How does a small protein hold on to a surface that is partly greasy and partly polar? The site on this Bacteroides tail fiber assembly protein combines strands bearing hydrophobic side chains with loops offering hydrogen-bonding groups. A binder has to cover the former without stranding the latter away from water. All structures and binding outcomes here are computed, and none comes from an experiment.

Target sequence: MEKYIYLDRENAKKGTALVFAVKDHPVKDYPAYFGGKAIEFVGEDLPHYITYVQDGDKEYVREATRIELYERGIISLPANETVSDGAIVKKTREQLVADGVITLESELSKARFDRKRQLEAVDLYDKAVLRGDVQETEMQKSIRDTYRNNWLTITDRYTDISIPIESMYPLMPDFIAYFYS

Starting binder, 75 residues: GLTLEEAKEEIKEILKDNPDIAKQLIELVEYFAAQSDDPTIVVKPERDGKSLRVSVYVIHPETGEIDYQAAFINQ

The predicted pose of the binder on its target:
Amino acid sequence: MEKYIYLDRENAKKGTALVFAVKDHPVKDYPAYFGGKAIEFVGEDLPHYITYVQDGDKEYVREATRIELYERGIISLPANETVSDGAIVKKTREQLVADGVITLESELSKARFDRKRQLEAVDLYDKAVLRGDVQETEMQKSIRDTYRNNWLTITDRYTDISIPIESMYPLMPDFIAYFYS
Amino acid sequence: GLTLEEAKEEIKEILKDNPDIAKQLIELVEYFAAQSDDPTIVVKPERDGKSLRVSVYVIHPETGEIDYQAAFINQ
Repeated sequence: MEKYIYLDRENAKKGTALVFAVKDHPVKDYPAYFGGKAIEFVGEDLPHYITYVQDGDKEYVREATRIELYERGIISLPANETVSDGAIVKKTREQLVADGVITLESELSKARFDRKRQLEAVDLYDKAVLRGDVQETEMQKSIRDTYRNNWLTITDRYTDISIPIESMYPLMPDFIAYFYS
Repeated sequence: GLTLEEAKEEIKEILKDNPDIAKQLIELVEYFAAQSDDPTIVVKPERDGKSLRVSVYVIHPETGEIDYQAAFINQ
């Protein structure tokens, strides 16, 4: 349902919505009716944050954009975004490293968390082999030992933070993945 | 509902950090309240993060008209 919302122009220029009236129909000759002080906004409701626009001899009010909300201090950008040439853009990995958002410790922390879960899964599988619930070949045992060791050593082997630590994650062997299926 | 004087005091308290906006909102409420005898007034503040919306409804008992006034204050 459309509403006809009449705002004080001078406050709208400051981003403040001071509403003279909210109608379900347009006010006939609203400029005269509001003493020349009003600007009309038509919509289902007035946006919580507004922007006044002067485009030549036309004026209107619209919803504030994300970059306007950021510039006004109303919202923050996530650490992977910045403003460039009047637009919000994503930072590159190089930029995130330079800004201290990606660090050696933040990458190692991710791997330690993921390692814990993966080694717990291998340990449960290993117990099933020891119980005799799963038959494991000598080759499968070697593959399992290598997988475990690749997880155990990942934090010692990772040095180049330009590359995501996830690219070094070992792939779970198929015979272990099938045990969990 | 509130009387006019009760509503003015409520608006002043809600908008104590924005006295210029409070004054302008009160002037609008006074204008609409003068359209009938003994109007009923509802003042409803709403906060959303750094923003404050103050909605004021002036109910005219003779005409049944309801006027709506709002102030949005970005912090």

The binder's second helix lies over target L18 and F20, while its strands approach target A17, L46 and Y49. Every mutation is in the binder, and each mutant is built on and compared with the running best, initially the starting design.

## Mutant 1

Is L28A+Y68I positive, negative or null for affinity?

Prediction: Strongly negative, most likely. Helix residue L28 covers target L18 and F20, whereas strand residue Y68 only grazes target V19, F20 and A21. The mutant has no reliable bound structure. Alanine may leave a hydrophobic gap, but the two mutations cannot be separated.

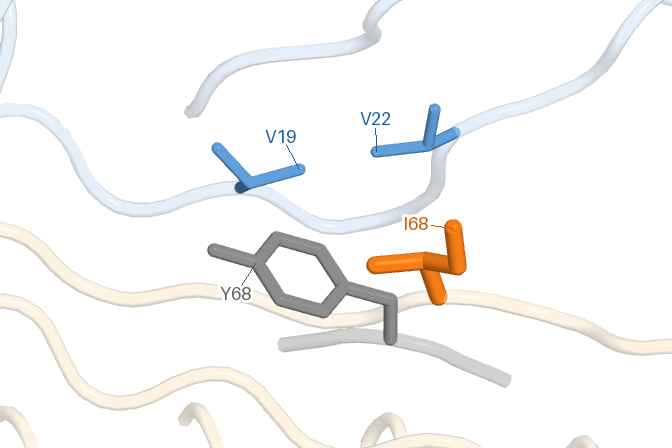
Y68I near target V19 and V22, with the old side chain gray, the new one orange and target residues blue. Throughout, dashed lines are the polar contacts of just the one model drawn; the text follows the consensus of the predictions, so the two can differ.

## Mutant 2

Does E27K weaken binding?

Prediction: Yes, it does. Neither glutamate nor lysine at this helix position keeps contact with the target. Binder A71 and I73 even gain backbone hydrogen bonds to target V19 and A17, respectively, so the contacts do not explain the decline.

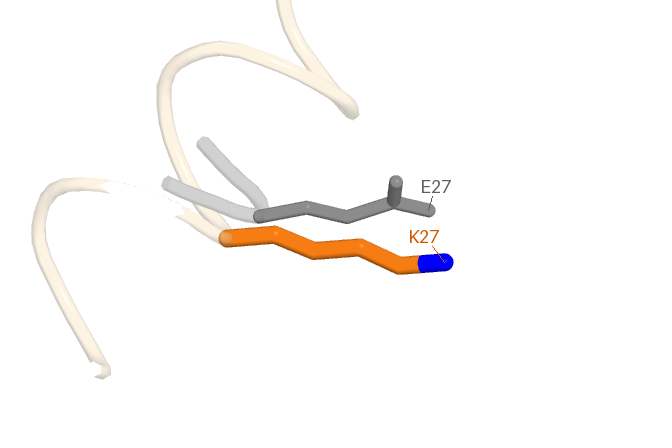
E27K, with no target residue near enough to draw.

## Mutant 3

How does D48A+R53F change binding to the target?

Prediction: It erodes binding severely. Both positions lie in binder strands, D48 brushing target Y49 and R53 brushing target L46 and H48. Without them, the binder finds no dependable placement. Hydrophobic replacements may suit this polar loop poorly.

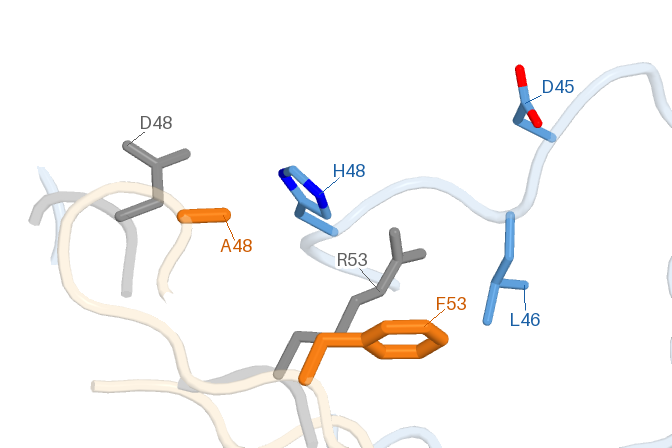
R53F and D48A beside target D45, L46 and H48.

## Mutant 4

Can L25A be regarded as beneficial for engaging the target?

Prediction: No, it is detrimental. Helix residue L25 rests against target L18, and with alanine the complex becomes uncertain. This single mutation suggests that a methyl group is too short to maintain the hydrophobic packing.

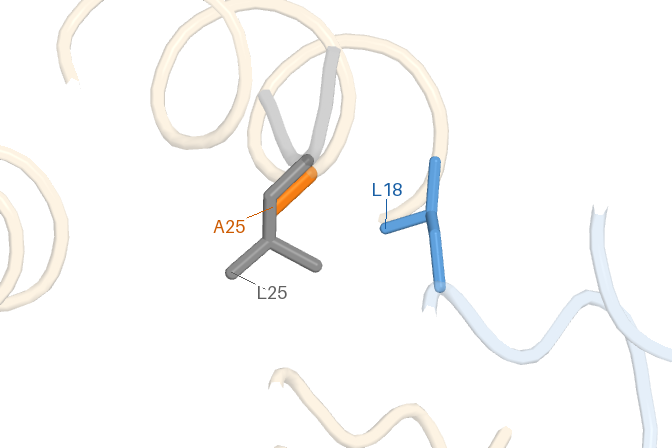
L25A beside target L18.

## Mutant 5

What is expected of Q69I relative to the running best?

Prediction: Likely comparable. On the third strand, glutamine skims target V19, and isoleucine skims target V19 and F20. Binder R53 gains a salt bridge to target D45, while binder S51 loses its packing on target Y49. The changes may offset one another, and Q69I is not kept.

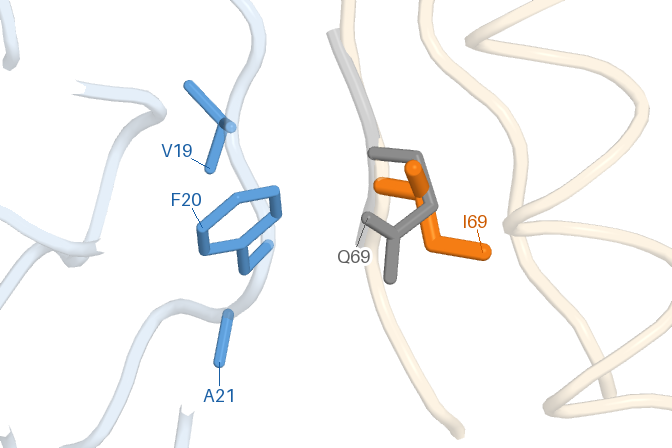
Q69I near target V19, F20 and A21.

## Mutant 6

Is Q24N+D48R+Q69R positive, negative or null for affinity?

Prediction: Very negative, most likely. Helix residue Q24 hydrogen-bonds to target N11 and lies against target L18, while binder D48 and Q69 make only glancing contacts. No convincing complex emerges. Asparagine keeps the amide but may lack the reach, though either arginine could also be responsible.

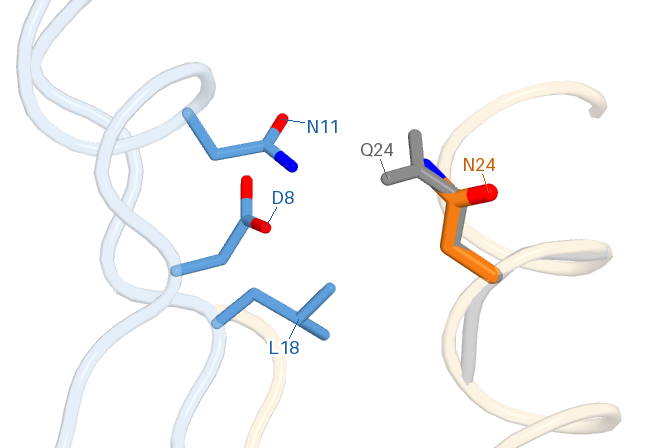
Q24N, laid onto the earlier design's pose, with target D8, N11 and L18.

## Mutant 7

Does Q24R+Q69L weaken binding?

Prediction: Yes, greatly. The binding arrangement becomes unclear. Arginine can donate hydrogen bonds, but its length and charge may fit poorly where glutamine meets target N11 and L18. Leucine's effect near target V19 is not isolated.

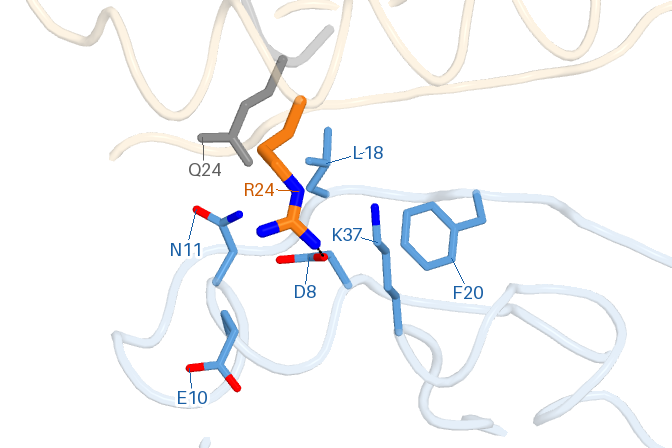
Q24R among target D8, N11, L18 and F20.

## Mutant 8

How does A70L+F72Y change binding?

Prediction: It erodes binding sharply. On the third strand, A70 lightly touches target V19, and F72 pairs its backbone with target A17 while packing against target A17 and L46. The mutant cannot be placed with confidence. Both side chains grow, so crowding is a plausible cause.

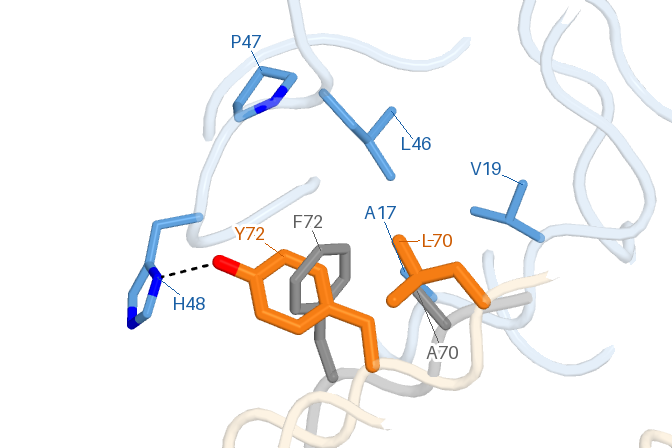
F72Y and A70L with target A17, V19, L46 and H48.

## Mutant 9

Is Q24I+Q69L beneficial for engaging the target?

Prediction: No, it is highly detrimental. Again there is no trustworthy complex. Isoleucine could cover target L18, but its side chain cannot hydrogen-bond to target N11. Since Q69L also accompanies mutant 7, it remains a suspect in both.

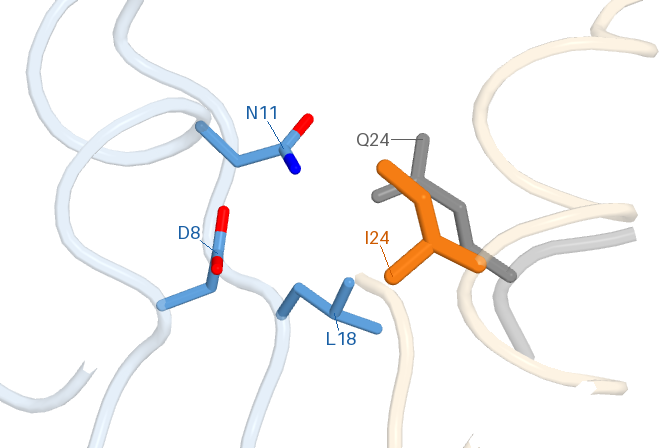
Q24I with target D8, N11 and L18.

## Mutant 10

How should Q24F+K50A compare with the running best?

Prediction: Likely much impaired. Phenylalanine replaces the amide facing target N11 with a bulky ring, and alanine shortens a loop lysine that just reaches target G73. The binder's position becomes uncertain. Losing the amide is a reasonable explanation, though untested alone here.

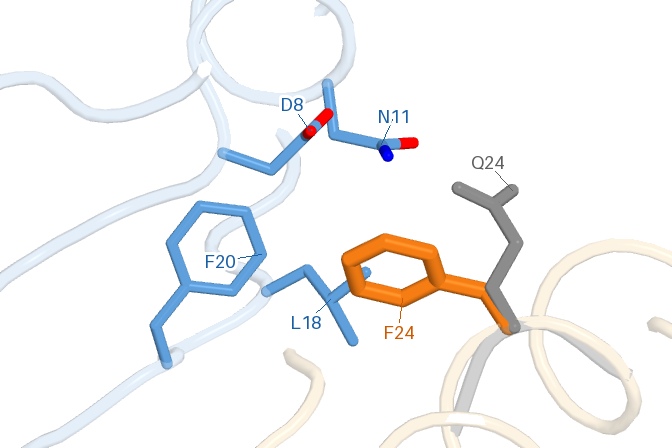
Q24F, laid onto the earlier design's pose, with target N11, L18 and F20.

## Mutant 11

Is D48H+Q69I positive, negative or null for affinity?

Prediction: Positive, most likely. Where aspartate only brushes target Y49, the binder's new H48 packs against target H48 and forms a hydrogen bond through the backbone with target Y49. Binder I69 now rests on target F20. Elsewhere, binder I21 meets target L18, and binder K50 engages target Y49 and I74.

Because Q69I alone changes little, histidine appears to make the difference, at least alongside isoleucine. Its ring probably offers a packing surface that aspartate lacks. Both mutations enter the running best.

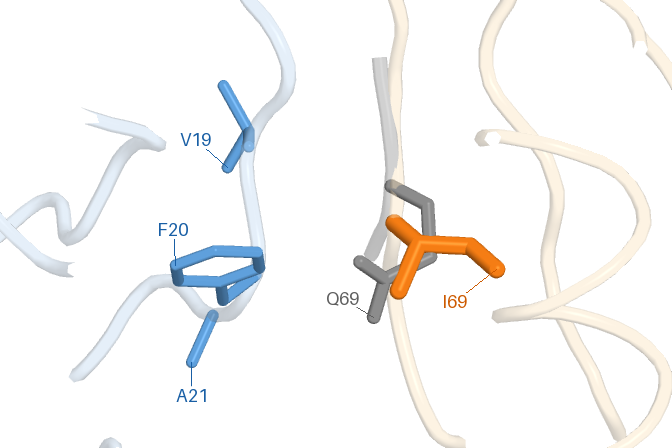
Q69I with target V19, F20 and A21.

## Mutant 12

Does I21K+L25M+A71S weaken binding?

Prediction: Yes, substantially. Binder I21 covers target T16 and L18, binder L25 also covers target L18, and strand residue A71 sits at the fringe of target A17 and L18. No credible complex remains. Lysine's charge may disrupt this hydrophobic cluster, although all three mutations affect it.

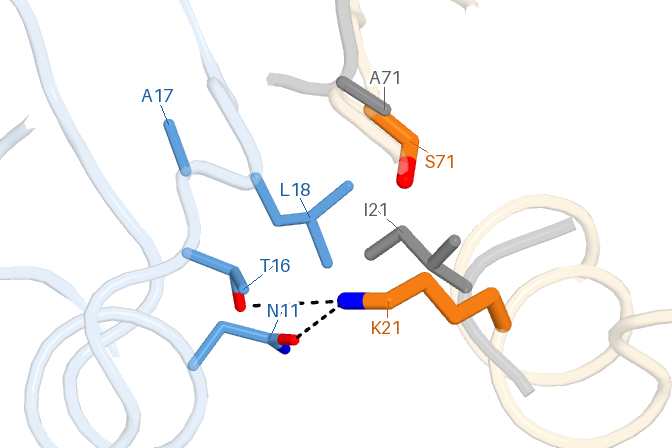
I21K and A71S around target T16, A17 and L18.

## Mutant 13

How does Q24L+H48D+I69Q change binding?

Prediction: It erodes binding heavily. The reversions remove the side chains that pack on target H48 and F20, leaving the starting design with only Q24L. The start has a defined bound structure and this mutant does not, which implicates leucine, probably because it cannot replace glutamine's hydrogen bond to target N11.

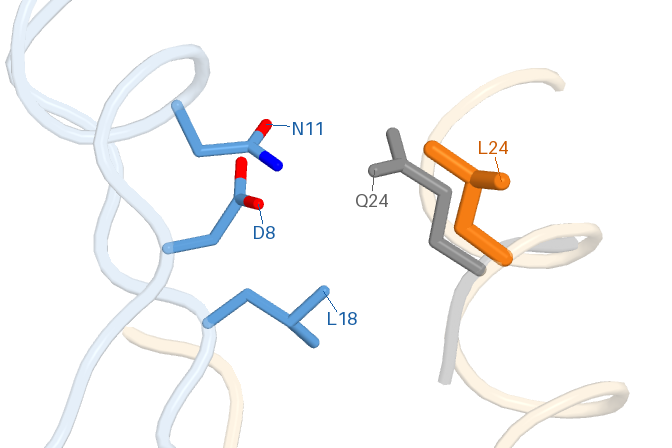
Q24L, laid onto the earlier design's pose, with target D8, N11 and L18.

## Mutant 14

Can R53L+N74S be considered beneficial for engagement?

Prediction: No, it is very detrimental. In the running best, binder R53 forms a salt bridge with target D45 and hydrogen-bonds to the backbone of target L46. Binder N74 lies against target Y49 and I74. Leucine cannot make those polar bonds and serine offers less surface, so either could explain why the mutant has no settled placement.

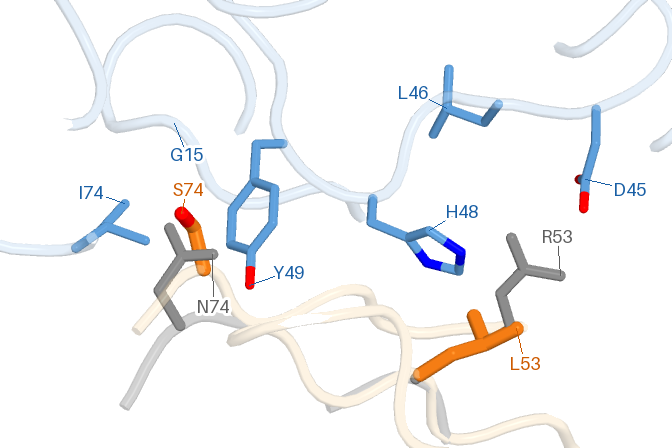
N74S and R53L, laid onto the earlier design's pose, with target D45, L46, Y49 and I74.

## Mutant 15

What is expected of I21L+F32N+E46R relative to the running best?

Prediction: Likely improved. Leucine preserves isoleucine's packing on target T16 and L18. Asparagine gives up phenylalanine's by now faint contact with target F20, and strand position 46 has no lasting target contact before or after. These contacts do not account for the gain or single out a mutation. All three are carried forward.

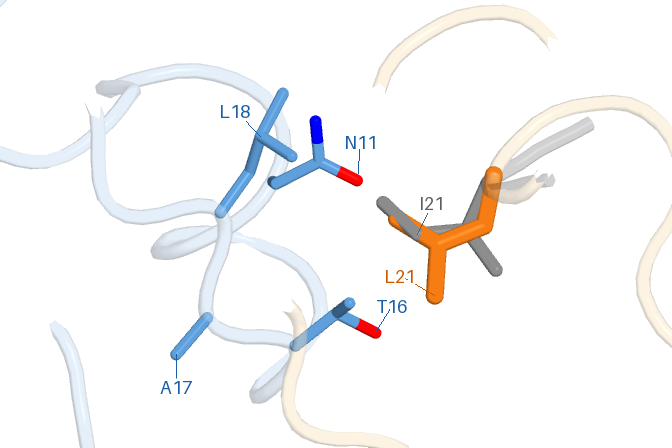
I21L beside target T16, A17 and L18.

## Mutant 16

Is Y68S+A70M positive, negative or null for affinity?

Prediction: Negative, most likely. Serine retains tyrosine's contact with target V22 and adds a backbone hydrogen bond to it. Methionine retains alanine's packing and backbone pairing with target V19. The contacts leave the loss unexplained, although serine buries less surface and methionine needs more room.

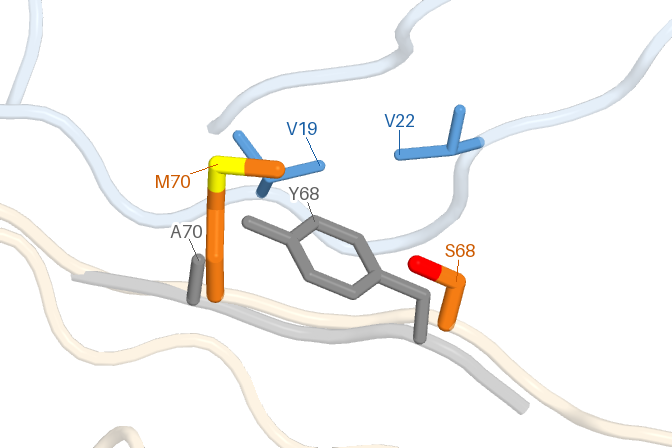
A70M and Y68S with target V19 and V22.

## Mutant 17

Does F72Q weaken binding?

Prediction: No, it strengthens it. Phenylalanine packs against target A17, L46 and H48. Glutamine keeps the contact with target H48 and the backbone pairing with target A17, and adds hydrogen bonds to the backbone of target P47 and H48. Binder N74 also gains a hydrogen bond to the backbone of target H48, while binder I69 loses its packing on target F20.

Satisfying the loop's polar backbone apparently outweighs the lost hydrophobic contact. F72Q joins the running best.

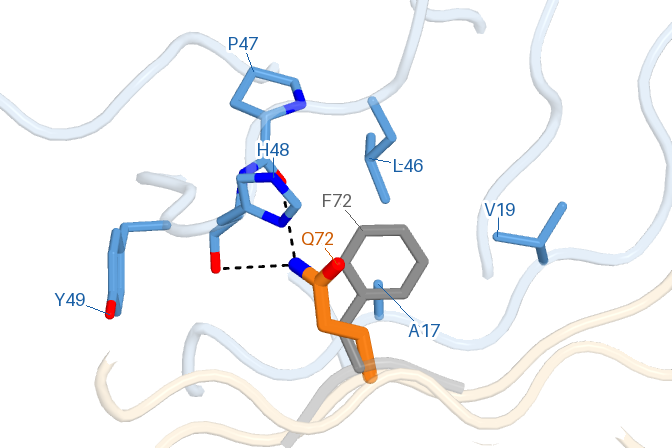
F72Q with target A17, L46, P47 and H48.

## Mutant 18

How does K50L change binding?

Prediction: It leaves binding about as it is. Leucine keeps this loop position's backbone hydrogen bond with target Y49 and its packing on target I74, but loses lysine's hydrogen bond to the backbone of target G73. That bond seems dispensable, and lysine stays.

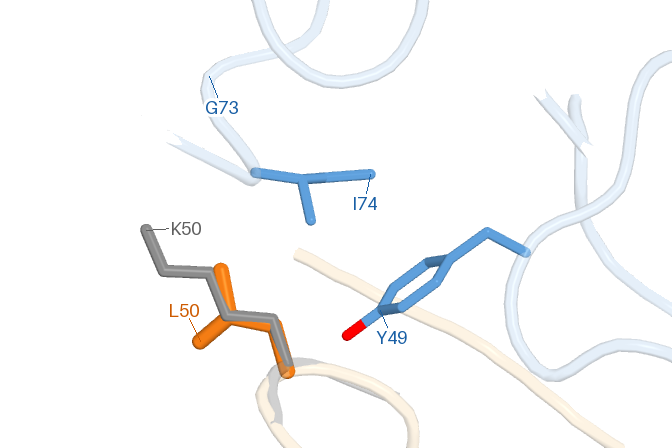
K50L near target Y49, G73 and I74.

## What this target wants

The overall best is mutant 17, carrying I21L+F32N+E46R+D48H+Q69I+F72Q. It has a confidently modelled interface and is predicted to bind far better than the start.

Final sequence: GLTLEEAKEEIKEILKDNPDLAKQLIELVEYNAAQSDDPTIVVKPRRHGKSLRVSVYVIHPETGEIDYIAAQINQ

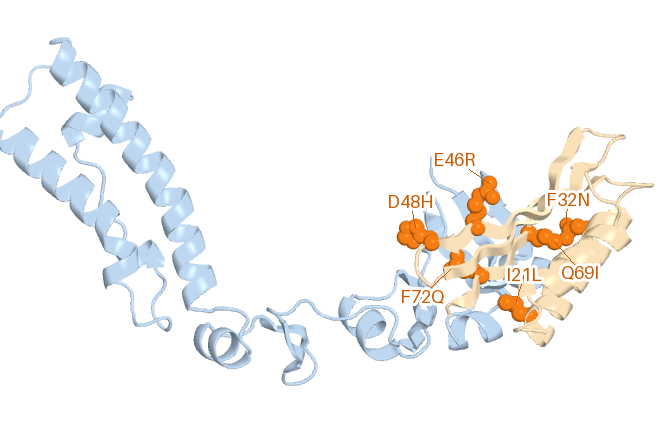
The final complex, with the target pale blue, the binder pale orange and side chains changed from the start as orange spheres.

On the binder's helix, the predictions favor leucines at 21, 25 and 28, covering target T16, L18 and F20, with glutamine at 24 reaching target N11. Along the third strand, they favor Y68 against target V22 and a small A70 paired with target V19.

Around the target's loop from D45 to Y49, they favor side chains that can hydrogen-bond: the binder's H48, S51, R53, Q72 and N74, with R53 supplying a charge opposite target D45. Binder position 50 accepts lysine or leucine against target I74.

They argue against shortening the helix leucines, replacing Q24, enlarging A70, making position 53 hydrophobic or introducing E27K. Of these cautions, those on L25, Q24 and E27 are the best isolated, while the rest come from combined mutations.